# Fitting a minibinder to phosphopantetheine adenylyltransferase

This site on phosphopantetheine adenylyltransferase from Exiguobacterium sp. posed a mixed chemical problem. Its helices displayed greasy side chains among charged ones, while nearby loops exposed polar backbone. A binder had to cover the former without stranding polar groups away from water.

Target sequence: MKRIAICPGSFDPITNGHLDIIERAAAIFDEVIVAVLENSSKAPLFDVEERLGLIRDVTTHLPNVSADAFGGLLVEYAAEREAATIVRGLRAVSDFEYELQIASINKKLNENVETLFMMTNSQYSFLSSSIVKEVAKYGASVSELVPEQVEIALRKKYQVSSGQ

Starting minibinder, 91 residues: SKMSLEEKMKLIIEIHKEGLKKLKEEEGEENAEEVEIRADKLFVNVVLKLFEAADAETLREIKKILKDNLLEEAKKYLEKVIEEKIKVIEQ

None of these binders was made or assayed, so all structures and outcomes are predictions. Each mutant was built from the running best and compared with it.

## 1. Positions 50 and 89

The first mutant had glycine in place of Leu50, which touched the target's Ile102 and Ile105, and glutamate in place of Ile89, which touched its Asn39. Predicted affinity decreased sharply, and no reliable pose emerged. Both mutations removed hydrophobic surface, so either could have been responsible.

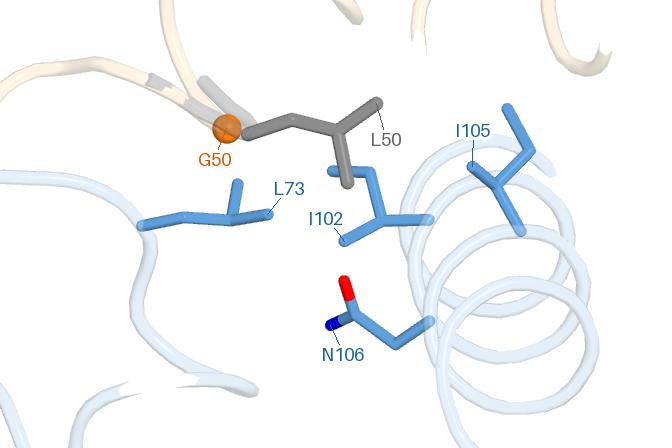
Glycine in place of Leu50, overlaid on the earlier pose near target Ile102 and Ile105, with the old residue gray, the new orange and the target blue. Dashes in these pictures mark polar contacts in a single prediction; the description keeps to bonds found in a majority of the models.

## 2. Position 52

Phenylalanine went in place of Glu52, a binder loop residue resting against target Leu37. This mutant ranked far lower and could not be placed with confidence. A leucine neighbor apparently did not make this a good home for an aromatic ring.

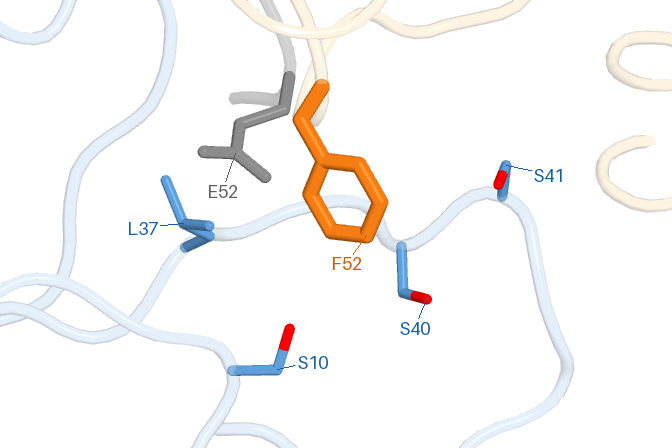
Phenylalanine in place of Glu52, near target Ser10, Leu37, Ser40 and Ser41.

## 3. Positions 52 and 89

Methionine in place of Glu52 and serine in place of Ile89 altered the residues facing target Leu37 and Asn39, respectively. The result was expected to be a weaker binder. Its pose was uncertain, and the two effects could not be separated.

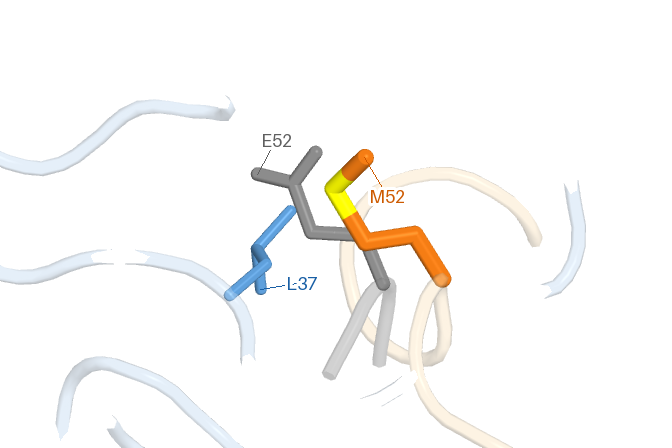
Methionine in place of Glu52, beside target Leu37.

## 4. Position 49

Next came glutamate in place of Lys49, which lay against the target's Tyr98 and Ile102, close to its likewise positive Arg88. Predicted affinity decreased, with no dependable pose. Reversing the charge might have relieved repulsion, but the shorter glutamate may have covered the hydrophobic neighbors poorly.

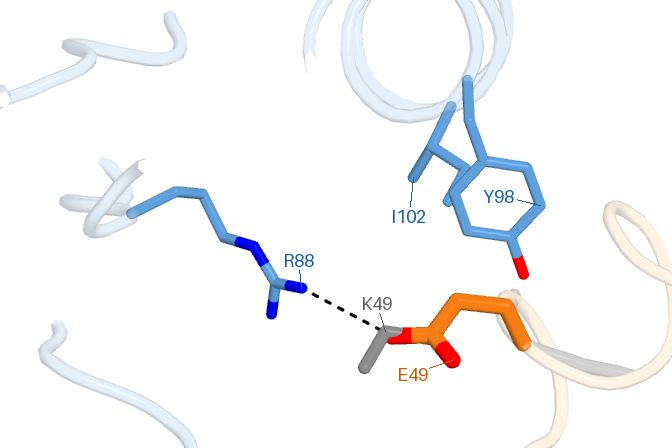
Glutamate in place of Lys49, with target Arg88, Tyr98 and Ile102.

## 5. Position 53

This mutant carried phenylalanine in place of Ala53, which nestled against the target's Phe70, Gly71 and Gly72 and hydrogen-bonded through its backbone to Asn39 and Gly72. It ranked far lower. No clear pose was found, but the ring was probably too large for such a close approach.

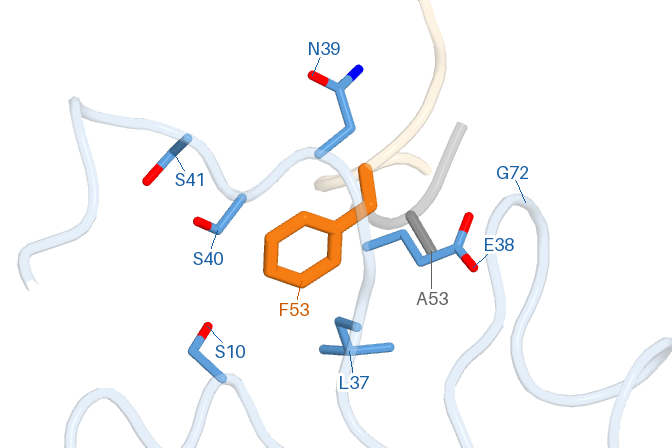
Phenylalanine in place of Ala53, near target Leu37, Asn39 and Gly72.

## 6. Positions 49 and 52

Asparagine in place of Lys49, which touched target Tyr98 and Ile102, accompanied serine in place of Glu52, which touched target Leu37. Predicted affinity decreased. The binding geometry was unresolved, though either shorter side chain could have given up packing.

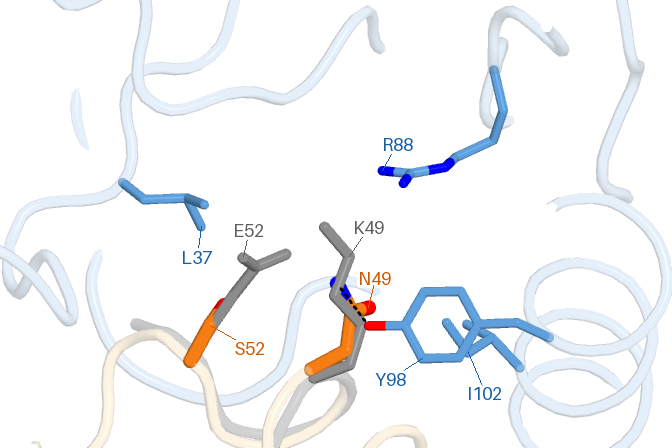
Asparagine in place of Lys49 and serine in place of Glu52, with target Leu37, Arg88, Tyr98 and Ile102.

## 7. Positions 50, 51 and 53

The binder received lysine in place of Leu50, asparagine in place of Phe51 and leucine in place of Ala53. The originals met the target at Ile102 and Ile105, at Leu73, and around Gly72, respectively. A much weaker binder was predicted, without a trustworthy pose. Polar groups on greasy surfaces and crowding at the loop were both plausible causes.

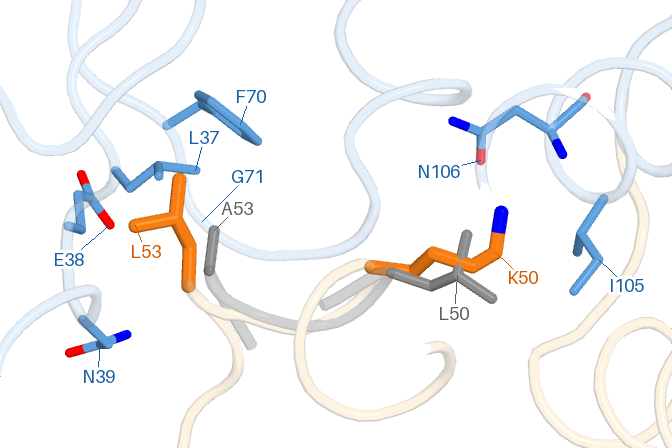
Lysine in place of Leu50 and leucine in place of Ala53, overlaid on the earlier pose near target Asn39, Phe70 and Ile105.

## 8. Positions 15, 49 and 51

Valine went in place of Ile15, which touched target Lys108, and arginine in place of both Lys49 and Phe51, which together covered target Tyr98, Ile102 and Leu73. The mutant ranked far lower, and its placement was doubtful. Putting a charge against Leu73 may have contributed, though no mutation was isolated.

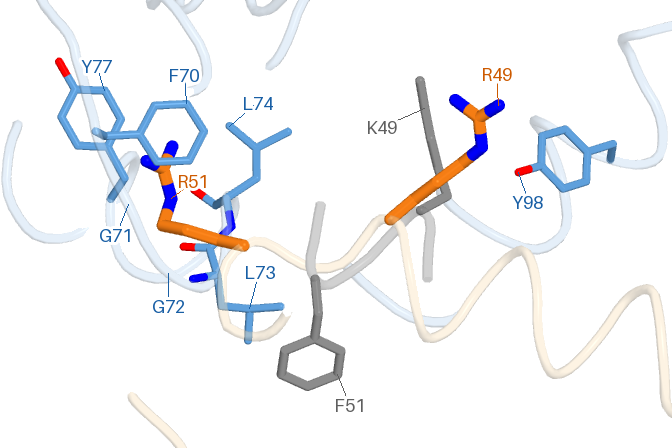
Arginine in place of Lys49 and Phe51, overlaid on the earlier pose near target Leu73 and Tyr98.

## 9. Positions 51 and 52

Methionine in place of Phe51 and isoleucine in place of Glu52 changed the partners of target Leu73 and Leu37. Predicted affinity decreased steeply, leaving no reliable pose. Hydrophobic character alone seemed insufficient for this pair of positions.

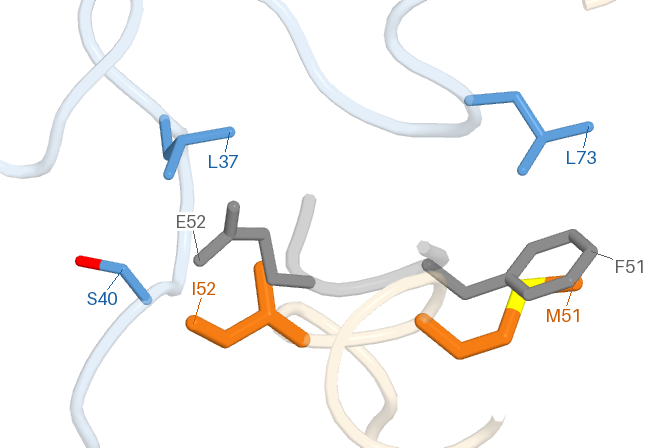
Methionine in place of Phe51 and isoleucine in place of Glu52, with target Leu37, Ser40 and Leu73.

## 10. Position 19

In the binder's first helix, arginine went in place of Gly19, which had no consistent contact with the target. This mutant ranked higher and became the running best.

Arg19 lay against target Gln101. Elsewhere, binder Val46 gained contact with target Ile102, while binder Ile12 lost target Leu109. The long side chain may have helped by reaching across the gap, or by steadying the helix, since arginine favors that shape more than glycine does.

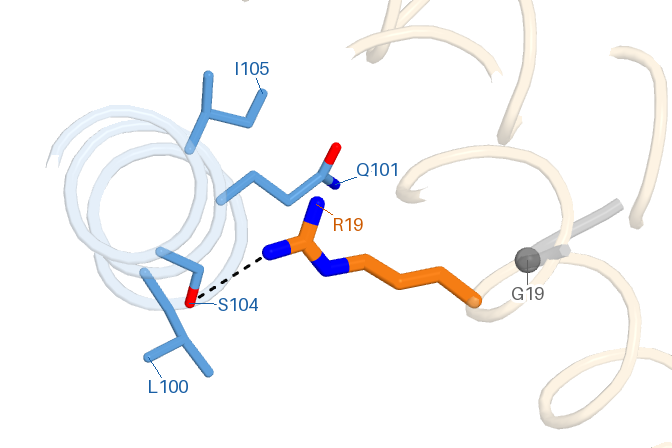
Arginine in place of Gly19, near target Leu100, Gln101, Ser104 and Ile105.

## 11. Positions 8, 42 and 46

This mutant combined tyrosine in place of Lys8, glutamine in place of Leu42 and isoleucine in place of Val46. Lys8 had touched the target's Leu73 and Leu109 and formed a salt bridge with its Glu76. Leu42 had met target Tyr98, and Val46 target Tyr98, Gln101 and Ile102. Predicted affinity increased, and all three mutations were carried forward.

Tyr8 packed against the same partners without the salt bridge, Ile46 kept valine's neighbors, and Gln42 only grazed target Gln101. Binder Ile12 shifted from target Ile105 to Leu109, and binder Leu11 lost target Lys108. Fuller packing by the larger side chains could explain the gain, but no single mutation could be credited.

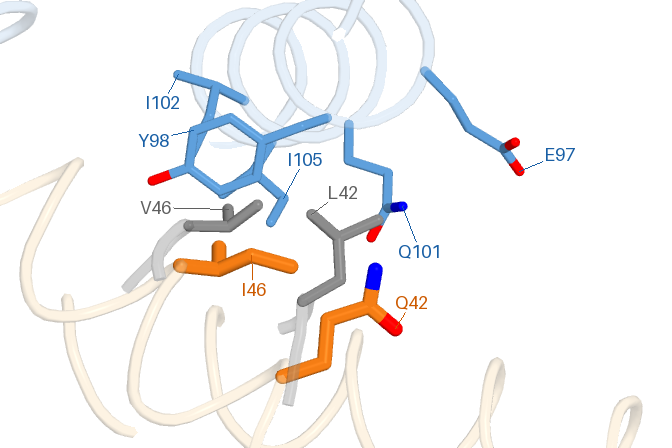
Isoleucine in place of Val46 and glutamine in place of Leu42, with target Tyr98, Gln101 and Ile102.

## 12. Positions 49 and 88

Tyrosine in place of Lys49, beside target Arg88, Tyr98 and Ile102, was paired with tryptophan in place of the binder's Val88, which touched target Lys42. Predicted affinity was essentially unchanged, so neither was kept.

Tyr49 retained the packing and hydrogen-bonded to target Arg88 and Glu99, while Trp88 spread along the target loop from Asn39 to Lys42. The added contacts may only have repaid the cost of displacing water from polar groups, or the mutations may have offset each other.

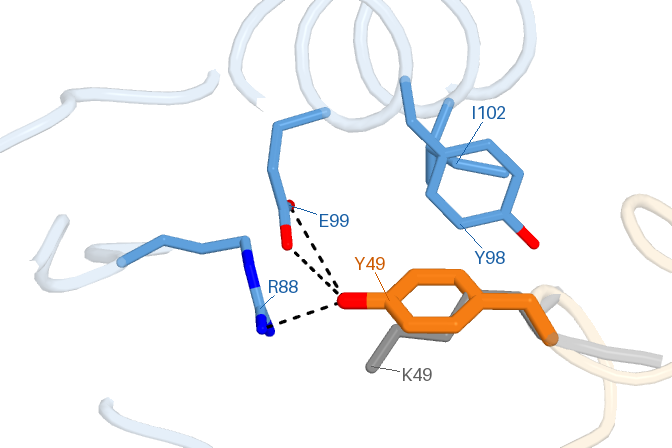
Tyrosine in place of Lys49, with target Arg88, Tyr98, Glu99 and Ile102.

## 13. Positions 49 and 55

Leucine went in place of Lys49, still against target Tyr98 and Ile102 and near Arg88, and proline in place of Asp55, which brushed target Asn39. Expected to be a stronger binder, this mutant became the running best.

Leu49 kept both packing partners, Pro55 lightly touched target Asn39 and Gly71, and binder Asn45 gained packing and a hydrogen bond with target Tyr98. Leucine plausibly removed repulsion while supplying a nonpolar surface that glutamate and asparagine lacked. Proline may also have stiffened the loop, and their shares remained unknown.

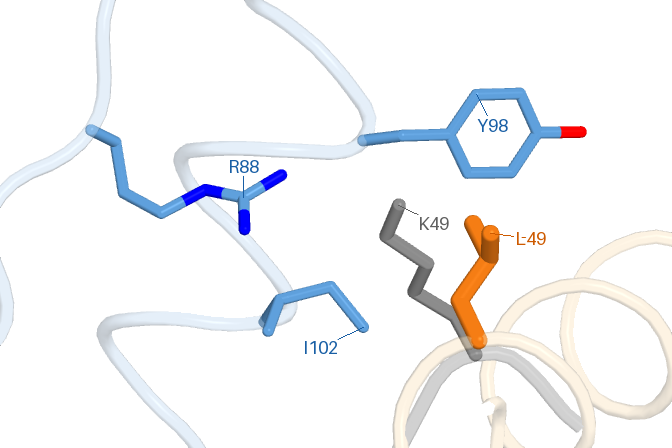
Leucine in place of Lys49, with target Arg88, Tyr98 and Ile102.

## 14. Position 52

Alanine in place of Glu52 trimmed the side chain lying against target Leu37. Predicted affinity decreased greatly, and no convincing pose remained. The Leu37 contact did not explain why glutamate mattered so much.

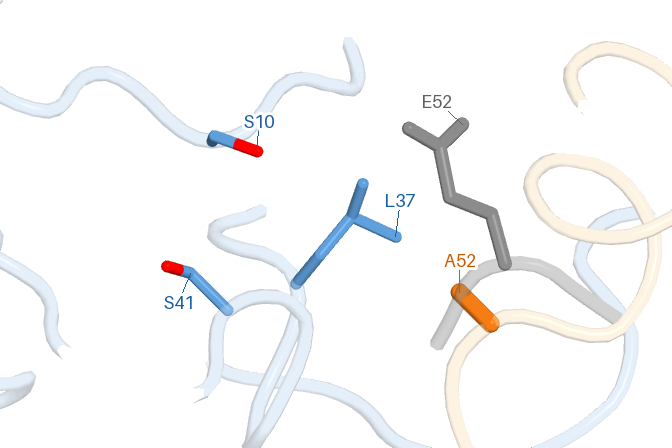
Alanine in place of Glu52, near target Ser10, Leu37 and Ser41.

## 15. Positions 8 and 19

Lysine in place of Tyr8 and glycine in place of Arg19 restored two starting residues. Tyr8 had covered target Leu73, Glu76 and Leu109, while Arg19 by now only skimmed target Glu97 and Gln101. The mutant ranked far lower.

Lys8 regained the Glu76 salt bridge but lacked the ring's packing, and Gly19 made no lasting contact. Lost coverage, a floppier helix or both could have been responsible.

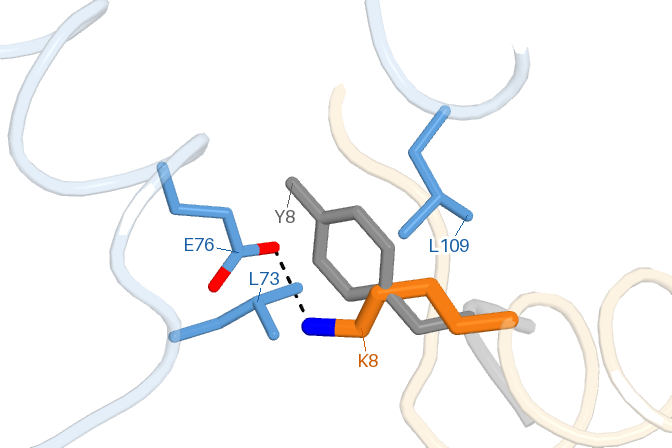
Lysine in place of Tyr8, with target Leu73, Glu76 and Leu109.

## 16. Positions 46 and 53

Valine in place of Ile46 and glycine in place of Ala53 each removed one carbon. Ile46 had touched target Tyr98, Gln101 and Ile102, and Ala53 had rested on target Leu37, Phe70 and Gly71. This was expected to be a weaker binder.

Val46 no longer reached Ile102. Gly53 hydrogen-bonded to target Asn39 but lost alanine's packing and its backbone bond to target Gly72. A looser fit at either spot was a likely cause.

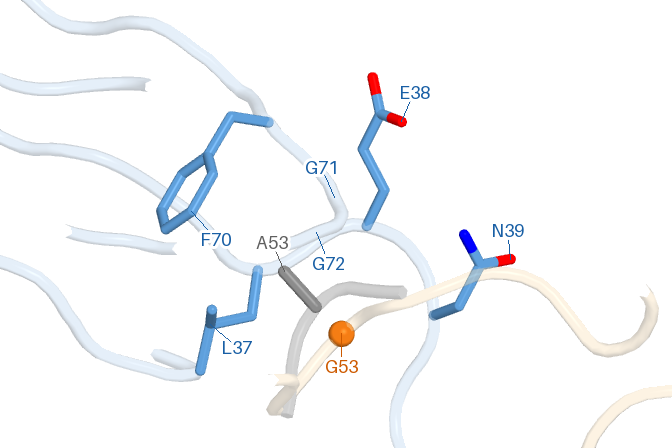
Glycine in place of Ala53, near target Leu37, Asn39, Phe70, Gly71 and Gly72.

## What this target wants from a binder

The best design overall was mutant 13, which ranked far higher than the start and carried Tyr8, Arg19, Gln42, Ile46, Leu49 and Pro55.

Final sequence: SKMSLEEYMKLIIEIHKERLKKLKEEEGEENAEEVEIRADKQFVNIVLLLFEAAPAETLREIKKILKDNLLEEAKKYLEKVIEEKIKVIEQ

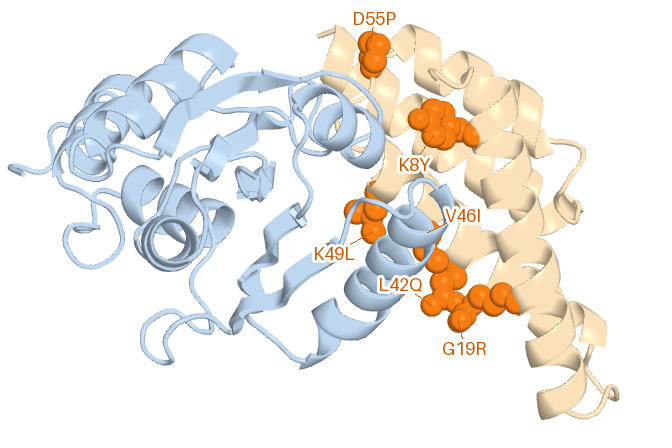
The final complex, with the target pale blue, the binder pale orange and side chains that differ from the start as orange spheres.

The predictions favored aliphatic side chains at binder positions 46, 49 and 50, covering target Tyr98, Ile102 and Ile105, with binder Asn45 hydrogen-bonding to Tyr98. They also favored aromatic rings at binder positions 8 and 51, against target Leu73. Most of these preferences came from combined mutations and were therefore tentative. Single mutations gave firmer support to arginine over glycine at binder position 19, glutamate at 52, and alanine over a bulky ring at 53, where the backbone met target Asn39 and Gly72.

The models argued against replacing Glu52, resizing Ala53, or putting a charge at binder position 49. Every mutant that altered the binder from Leu50 through Ala53 ranked lower, so the favored approach was to preserve that stretch and improve the fit around it.